Fitting a nanobody to the helical surface of an HPr domain

A glycine, lying in a helix among leucines and phenylalanines, was the most distinctive residue of the binding site on the HPr domain-containing protein from Aeribacillus. Having no side chain, it left backbone accessible within an otherwise bulky, nonpolar surface. All structures and binding effects described here were predictions drawn from computer-modelled interfaces, and none was measured.

The target sequence was: MKKHEISVYLTKEMEPEYVISLVHEAIKFNSYILFQTKKLQLNAKSVLSMLGFSAFLEGHVVISAEGEDSLEAVKNLQDFLSPKCSKATSLA

The starting nanobody was: QVQLQESGGGLVQPGGSLRLSCAASGDLSSIGYAGWYRQAPGHQRELVAVKVVDEEPRYTESVKGRFTISRDNARKMVYLQMNSLKPEDTAVYYCNAVVTLIGGPPGALYLYWGQGTQVTVSS

Computed backbone of the complex, before any changes:
Amino acid sequence: MKKHEISVYLTKEMEPEYVISLVHEAIKFNSYILFQTKKLQLNAKSVLSMLGFSAFLEGHVVISAEGEDSLEAVKNLQDFLSPKCSKATSLA
Amino acid sequence: QVQLQESGGGLVQPGGSLRLSCAASGDLSSIGYAGWYRQAPGHQRELVAVKVVDEEPRYTESVKGRFTISRDNARKMVYLQMNSLKPEDTAVYYCNAVVTLIGGPPGALYLYWGQGTQVTVSS
């Protein structure tokens, strides 16, 4: 089973409508997708979990996907979340 | 169609208490998520409290120990008990809820917002 992870750094609170859109992005993929912090592990395809706890996703968050499309899933979600992340300077 | 309607806002002195109510009406079957948000002038709307079915309530740090979210599932009501109010709690308070609809597609969830109720804490 393929598994990919990426880390993002969230600096802005997500409005409920944005969270619902994020869940809909995650649902497009067959992979099992989690958002993880030290204290939380959330199923990215669960509207209730994401809405209930996404306001507490701040700082370092790991997005993991497990499945055949796991690489595409994490890349797509990273791109979707970029407006809520701190800008990172790419150094090559 | 579902409507959420807040009530219970008003003017209160520091240290006082208010209980906000949010009544859900219309073709809803169940409430899976309920939340209270607030927006002060010049600020972005922020989460205050959230209750997901079968989960512990969660609160933003500034209200922990002072505010309590609760639900009455039979009456389709959501409440926010606000104690030990401070001037910085002054805001318009909005409820929202994620619901299922009567006769709707199995598993489909819908987000609704109320219109807001003003809470003012001042001497």

In the starting model, CDR2 covered the target's Gly52 and its neighbors. Binder Val50 lay against Gly52 and Phe56, binder Val52 against Leu48, binder Glu55 against Phe53, and binder Arg58 against both phenylalanines. Tyr33 of CDR1 met target Leu51 and Gly52, while Val98, Leu109 and Leu111 of CDR3 spanned the target from Leu48 to Pro16. From the framework, Tyr37 touched target Pro16, Arg45 formed a salt bridge with Glu15, and Trp113 and the Leu47 backbone hydrogen-bonded to Glu17 and Glu13, respectively. Each trial mutated the best nanobody so far, called the reference, and was compared with it.

The first trial, Gly32Trp+Glu55Ile, gave a large predicted loss. Gly32 in CDR1 had only grazed target Leu48, and Glu55 in CDR2 had rested on target Phe53. The variant could not be placed reliably on the target. An indole may have been too bulky at position 32, but its effect could not be separated from that of the isoleucine.

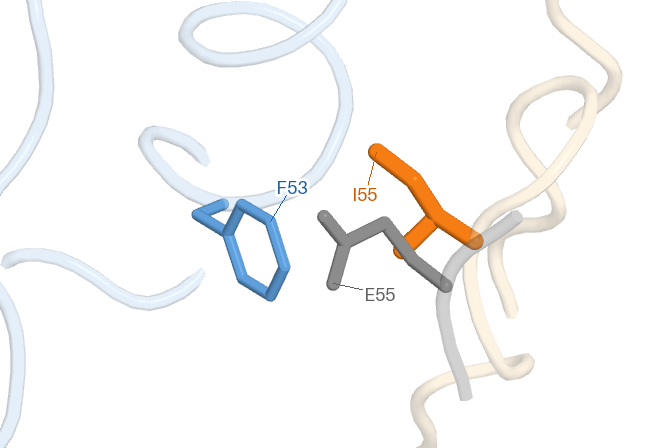
Glu55Ile beside target Phe53, with the old side chain in gray, the new one in orange and the target in blue. Here and below, any dashes link polar atoms that lie close in one sampled model; the text goes by what most predictions agree on, which may be fewer bonds.

With Asn96Trp in the second trial, predicted affinity fell sharply. This CDR3 asparagine had made marginal contact with target Pro16, and the tryptophan variant yielded no dependable complex. Aromatic rings often stack well on proline, but there may have been too little room for one here.

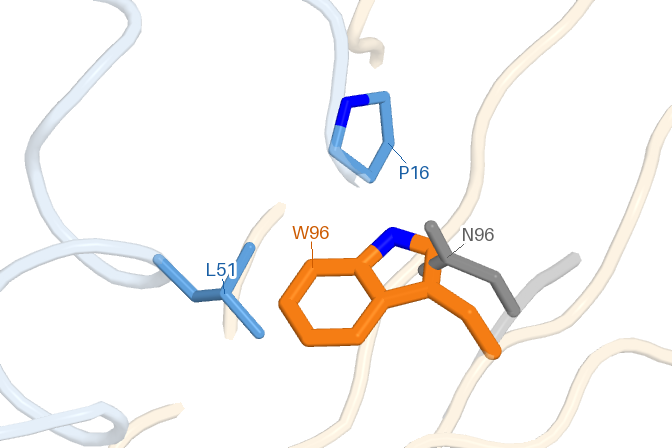
Asn96Trp with target Pro16 and Leu51.

The third trial combined Tyr59Phe+Asn96Phe and was far inferior by the score. Tyr59 in CDR2 had only brushed target Phe56, as Asn96 had target Pro16, and the new binding geometry was uncertain. A second loss with an aromatic residue at position 96 suggested crowding, although this pair did not isolate the cause.

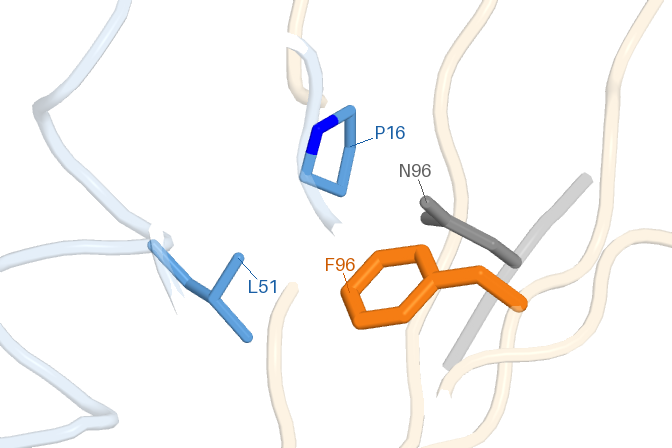
Asn96Phe with target Pro16 and Leu51.

Val50Leu+Val98Leu, the fourth trial, was expected to hurt binding. In CDR2, Leu50 kept target Gly52 but lost Phe56, and in CDR3, Leu98 kept target Leu51 but lost Leu48. Framework Leu47 also gave up its backbone hydrogen bond to target Glu13 and its packing on Ala55 and Phe56. The two longer side chains together appeared to have shifted the nanobody out of its close fit.

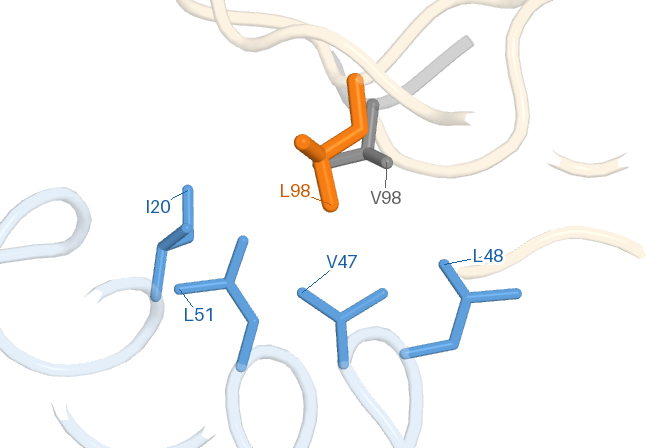
Val98Leu among target Ile20, Val47, Leu48 and Leu51.

In the fifth trial, Val52Ala+Leu111Ile brought a steep fall in predicted affinity. Binder Val52 had packed against target Leu48, and binder Leu111 against target Pro16, Glu17 and Ile20. No trustworthy arrangement emerged for the variant. Alanine removed nonpolar surface and isoleucine moved a branch toward the backbone, and either change might have contributed.

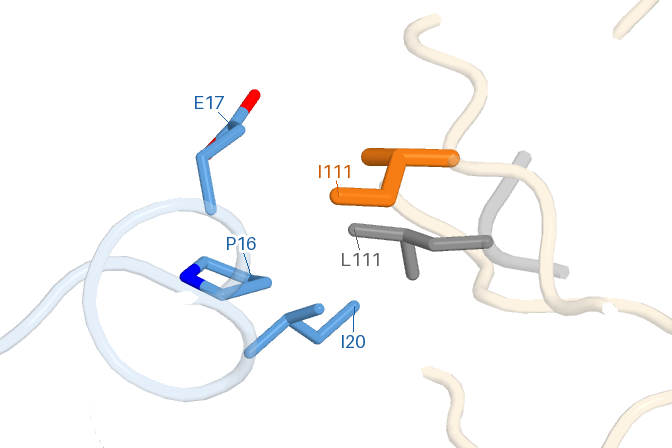
Leu111Ile with target Pro16, Glu17 and Ile20.

The sixth trial introduced Gly32Leu, which left predicted affinity essentially unchanged. The leucine packed against target Leu48, which glycine had scarcely reached, but binder Val98 lost its contact with target Leu51. The two effects may have offset each other, and the starting design remained the reference.

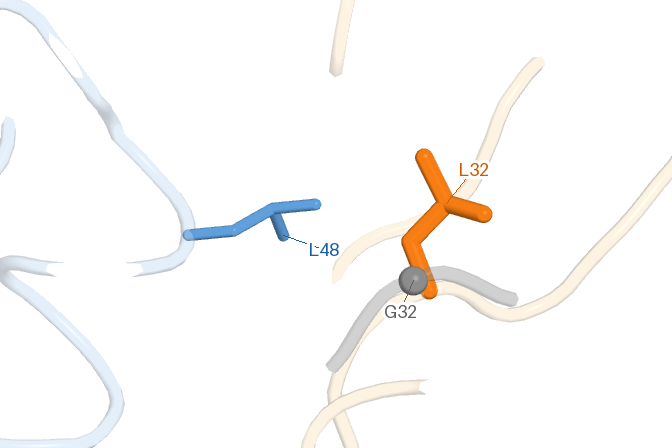
Gly32Leu beside target Leu48.

Val98Ile, in the seventh trial, was inferior by the score. Isoleucine touched target Leu48 and Leu51 just as valine had, so the contacts did not explain the result. Taken with the fourth trial, it suggested that valine already filled the space available to this CDR3 position.

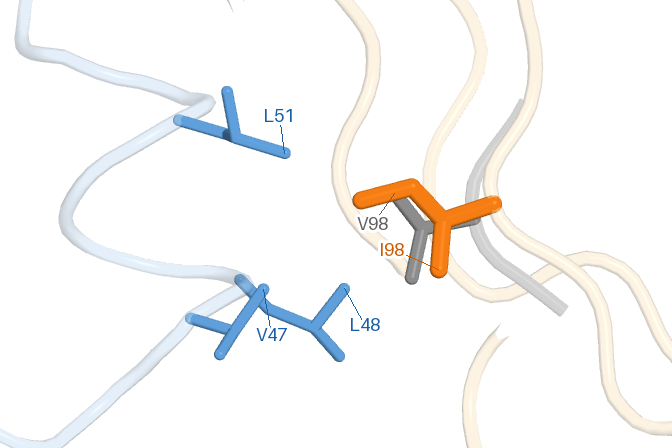
Val98Ile with target Val47, Leu48 and Leu51.

The eighth trial, Val52Tyr, was expected to hurt binding badly. The CDR2 valine had sat against target Leu48, whereas the tyrosine variant had no well-defined placement. A long, rigid phenol probably could not be accommodated so close to the target helix.

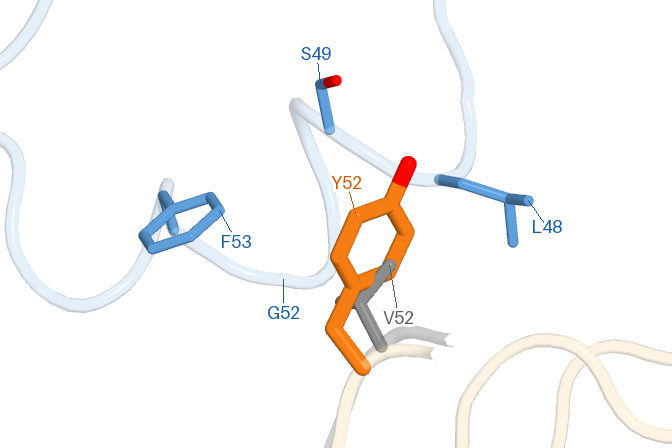
Val52Tyr with target Leu48, Ser49, Gly52 and Phe53.

Gly32Ser+Leu111Arg produced a large predicted loss in the ninth trial. Binder Gly32 had been at the fringe of target Leu48, and binder Leu111 had covered target Pro16, Glu17 and Ile20. The new contacts could not be assigned with confidence. Arginine could in principle pair with Glu17, but a long, charged side chain beside proline and isoleucine may have been costly. A contribution from the serine could not be excluded.

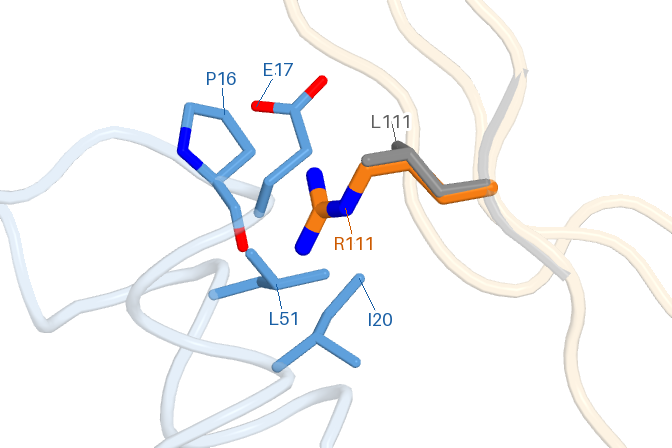
Leu111Arg, with the variant laid onto the earlier design's pose, beside target Pro16, Glu17, Ile20 and Leu51.

In the tenth trial, Arg58Leu lowered predicted affinity greatly. The CDR2 arginine had stretched across target Phe53 and Phe56, and without it no convincing complex was obtained. Arginine can offer aromatic rings both an aliphatic stem and a flat, cationic tip. Leucine, though more hydrophobic, may have lacked the necessary reach or charge.

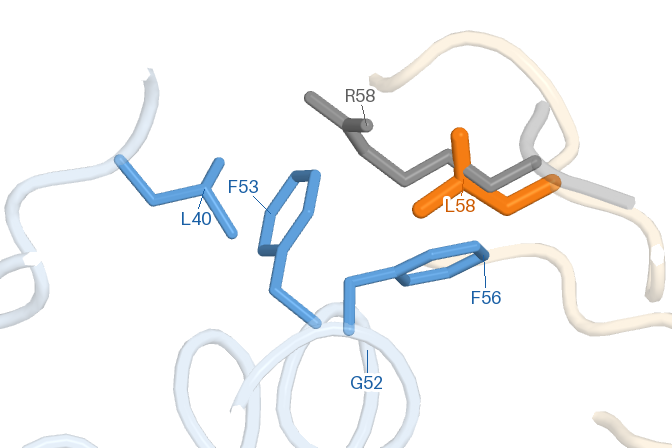
Arg58Leu with target Leu40, Gly52, Phe53 and Phe56.

The eleventh trial tested Arg58Ile, which was far inferior by the score. Again, no reliable interface replaced the one in which arginine had met the two target phenylalanines. These two single mutations implied that a short, branched hydrocarbon could not stand in for arginine, however nonpolar the facing surface looked.

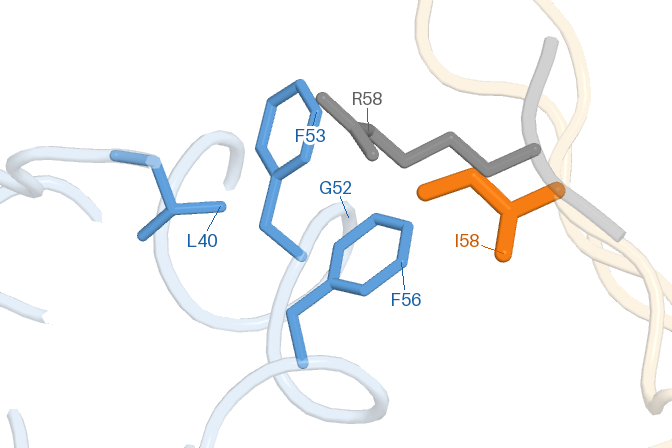
Arg58Ile with target Leu40, Gly52, Phe53 and Phe56.

With Val50Leu+Glu55Gln in the twelfth trial, predicted affinity rose. Binder Leu50 retained both target Gly52 and Phe56, while Gln55 kept only a faint contact with target Phe53. Binder Arg58 gained a hydrogen bond to the backbone of target Gly52, and binder Tyr33 ceased to pack on that glycine. Leucine may have filled the space over the glycine more fully, or a neutral amide may have suited the nonpolar surroundings better than a carboxylate. Neither mutation could be credited alone, and Val50Leu had earlier been part of a loss alongside Val98Leu. Both were carried forward in the new reference.

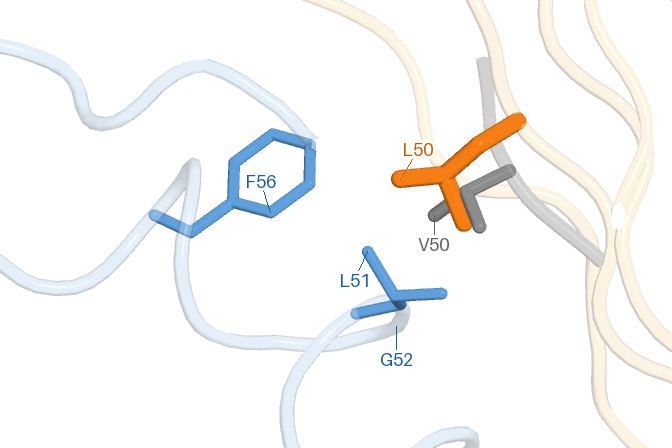
Val50Leu with target Leu51, Gly52 and Phe56.

Leu109Pro, the thirteenth trial, caused a heavy predicted loss. The CDR3 leucine had lain on target Val47 and Leu48, and the variant's position on the target was unresolved. Proline has less reach and restricts the backbone, so it may have both removed packing and distorted the loop.

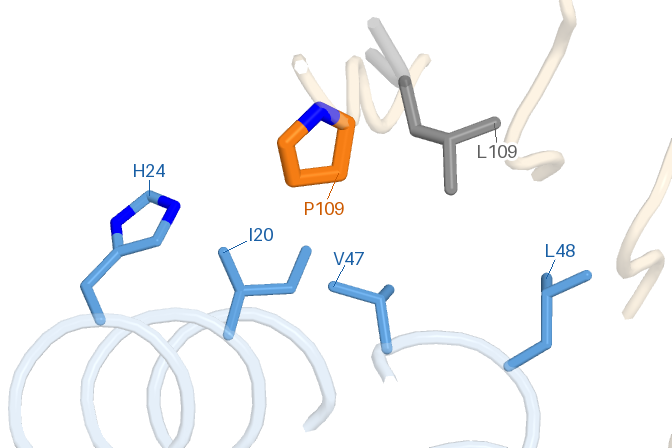
Leu109Pro with target Ile20, His24, Val47 and Leu48.

The fourteenth trial examined Tyr59Phe alone and found it about level with the reference by the score. Either ring made only glancing contact with target Phe56, so the hydroxyl seemed dispensable. The mutation was not kept, but it pointed to Asn96Phe as the likelier cause of the loss in the third trial.

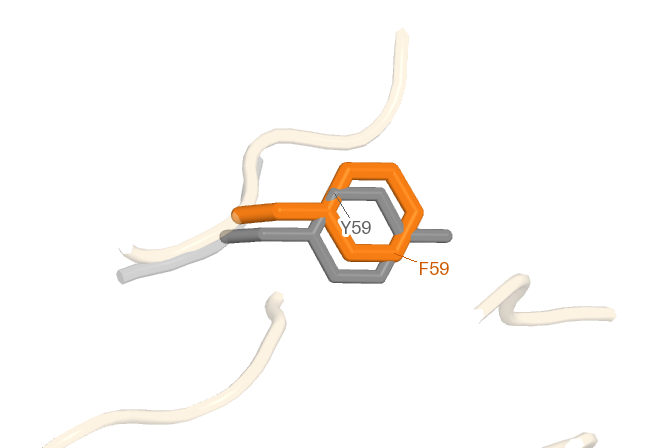
Tyr59Phe, with no target residue close enough to be drawn.

In the fifteenth trial, Tyr33Leu+Gln55Ile was expected to hurt binding severely. Tyr33 in CDR1 had packed against target Leu51, and Gln55 in CDR2 had skimmed target Phe53. The variant's model was too uncertain to interpret. Removal of the aromatic ring was a plausible cause, but isoleucine at position 55 had now appeared in two large losses and was also suspect.

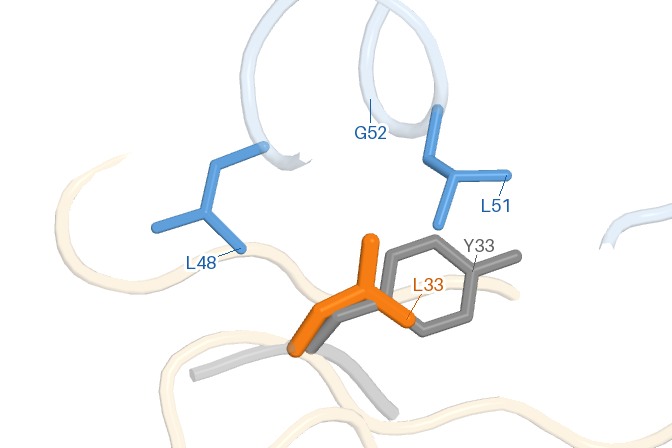
Tyr33Leu with target Leu48, Leu51 and Gly52.

Gly32Val+Leu109Gly followed in the sixteenth trial, and predicted affinity fell steeply. Binder Gly32 had lightly touched target Leu48, and binder Leu109 had covered target Val47 and Leu48. No credible binding mode was found afterward. Glycine at position 109 removed a nonpolar side chain and probably loosened CDR3, though the valine may have added a penalty of its own.

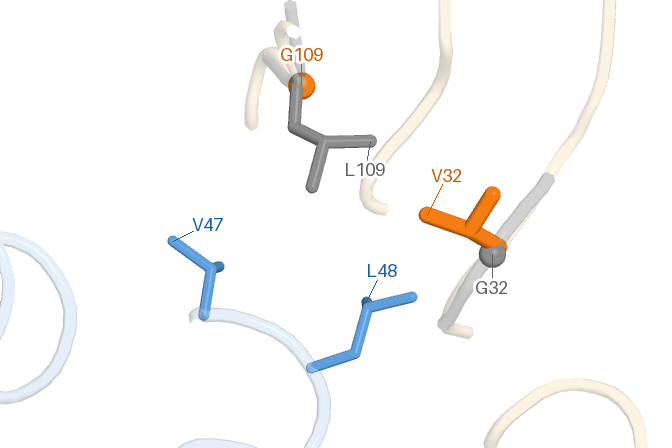
Leu109Gly and Gly32Val, with the variant laid onto the earlier design's pose, beside target Val47 and Leu48.

The seventeenth trial, Leu111Val, was superior by the score. The shorter CDR3 side chain kept target Pro16 and Glu17 but no longer reached Ile20. Binder Tyr33 took up contact with target Pro16 as framework Tyr37 and Trp113 lost it, Trp113 gained target Glu15, and binder Leu109 parted from target Leu48. The benefit therefore seemed to come from a resettling of the interface around a smaller residue. This variant became the reference.

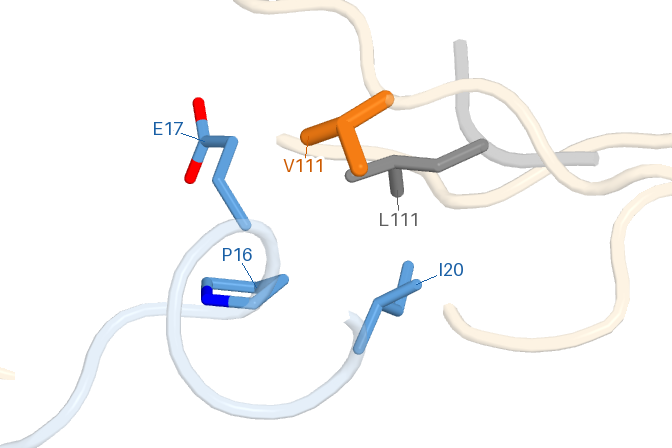
Leu111Val with target Pro16, Glu17 and Ile20.

Gly32Leu was made again in the eighteenth trial and gave a large predicted gain. Like the glycine, the CDR1 leucine only grazed target Leu48. The new packing arose elsewhere, with binder Tyr37 returning to target Pro16, binder Val52 reaching target Leu51, and binder Val53 meeting target Leu48. The leucine may have acted indirectly, by shaping CDR1 and the neighboring CDR2. Since the same mutation had been neutral in the sixth trial, its value apparently depended on one or more of the mutations adopted since. It was retained.

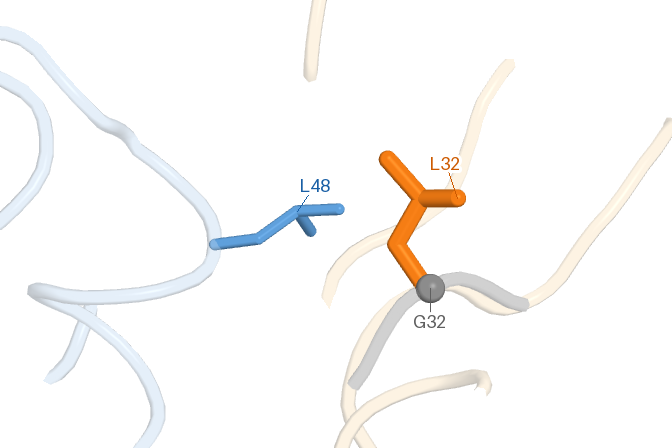
Gly32Leu beside target Leu48.

The best design overall thus carried Gly32Leu+Val50Leu+Glu55Gln+Leu111Val. It was far superior to the starting nanobody by the score, and its interface was modelled with confidence.

Its sequence was: QVQLQESGGGLVQPGGSLRLSCAASGDLSSILYAGWYRQAPGHQRELVALKVVDQEPRYTESVKGRFTISRDNARKMVYLQMNSLKPEDTAVYYCNAVVTLIGGPPGALYVYWGQGTQVTVSS

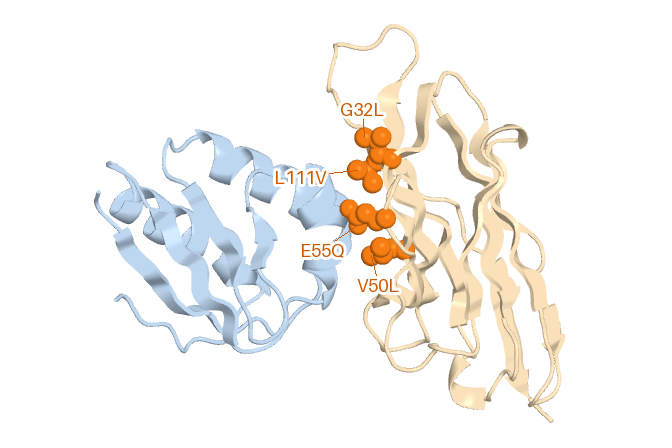
The whole final complex, with the target in pale blue, the binder in pale orange and the side chains that differ from the start as orange spheres.

For this target, the predictions favored compact aliphatic side chains along the helix bearing Gly52. In the final model, binder Leu50 covered target Gly52 and Phe56, binder Val52 and Val53 met target Leu48, and binder Leu109 lay on target Ile20 and Val47. Binder Val98 and the ring of Tyr33 each bridged target Pro16 and Leu51. Valine was preferred to leucine at binder position 111, and leucine to glycine at position 32, the latter only in the already modified nanobody.

The favored interface also held polar groups at particular places. Binder Arg58 lay across target Phe53 and Phe56 while hydrogen-bonding to the Gly52 backbone, and binder Gln55 bonded to the backbone of target Leu48. Framework Arg45, Leu47 and Trp113 engaged target Glu15, Glu13 and Glu17, respectively, although no mutation tested their importance.

The predictions argued against aromatic bulk at binder positions 52 and 96, enlargement of Val98, branched hydrocarbons in place of Arg58, and proline at position 109. Glycine at 109, leucine at 33, isoleucine at 55 and arginine at 111 were disfavored less certainly, having appeared only in pairs. Overall, they favored a binder whose nonpolar side chains were closely sized to the target's helices, with an arginine kept over the two phenylalanines.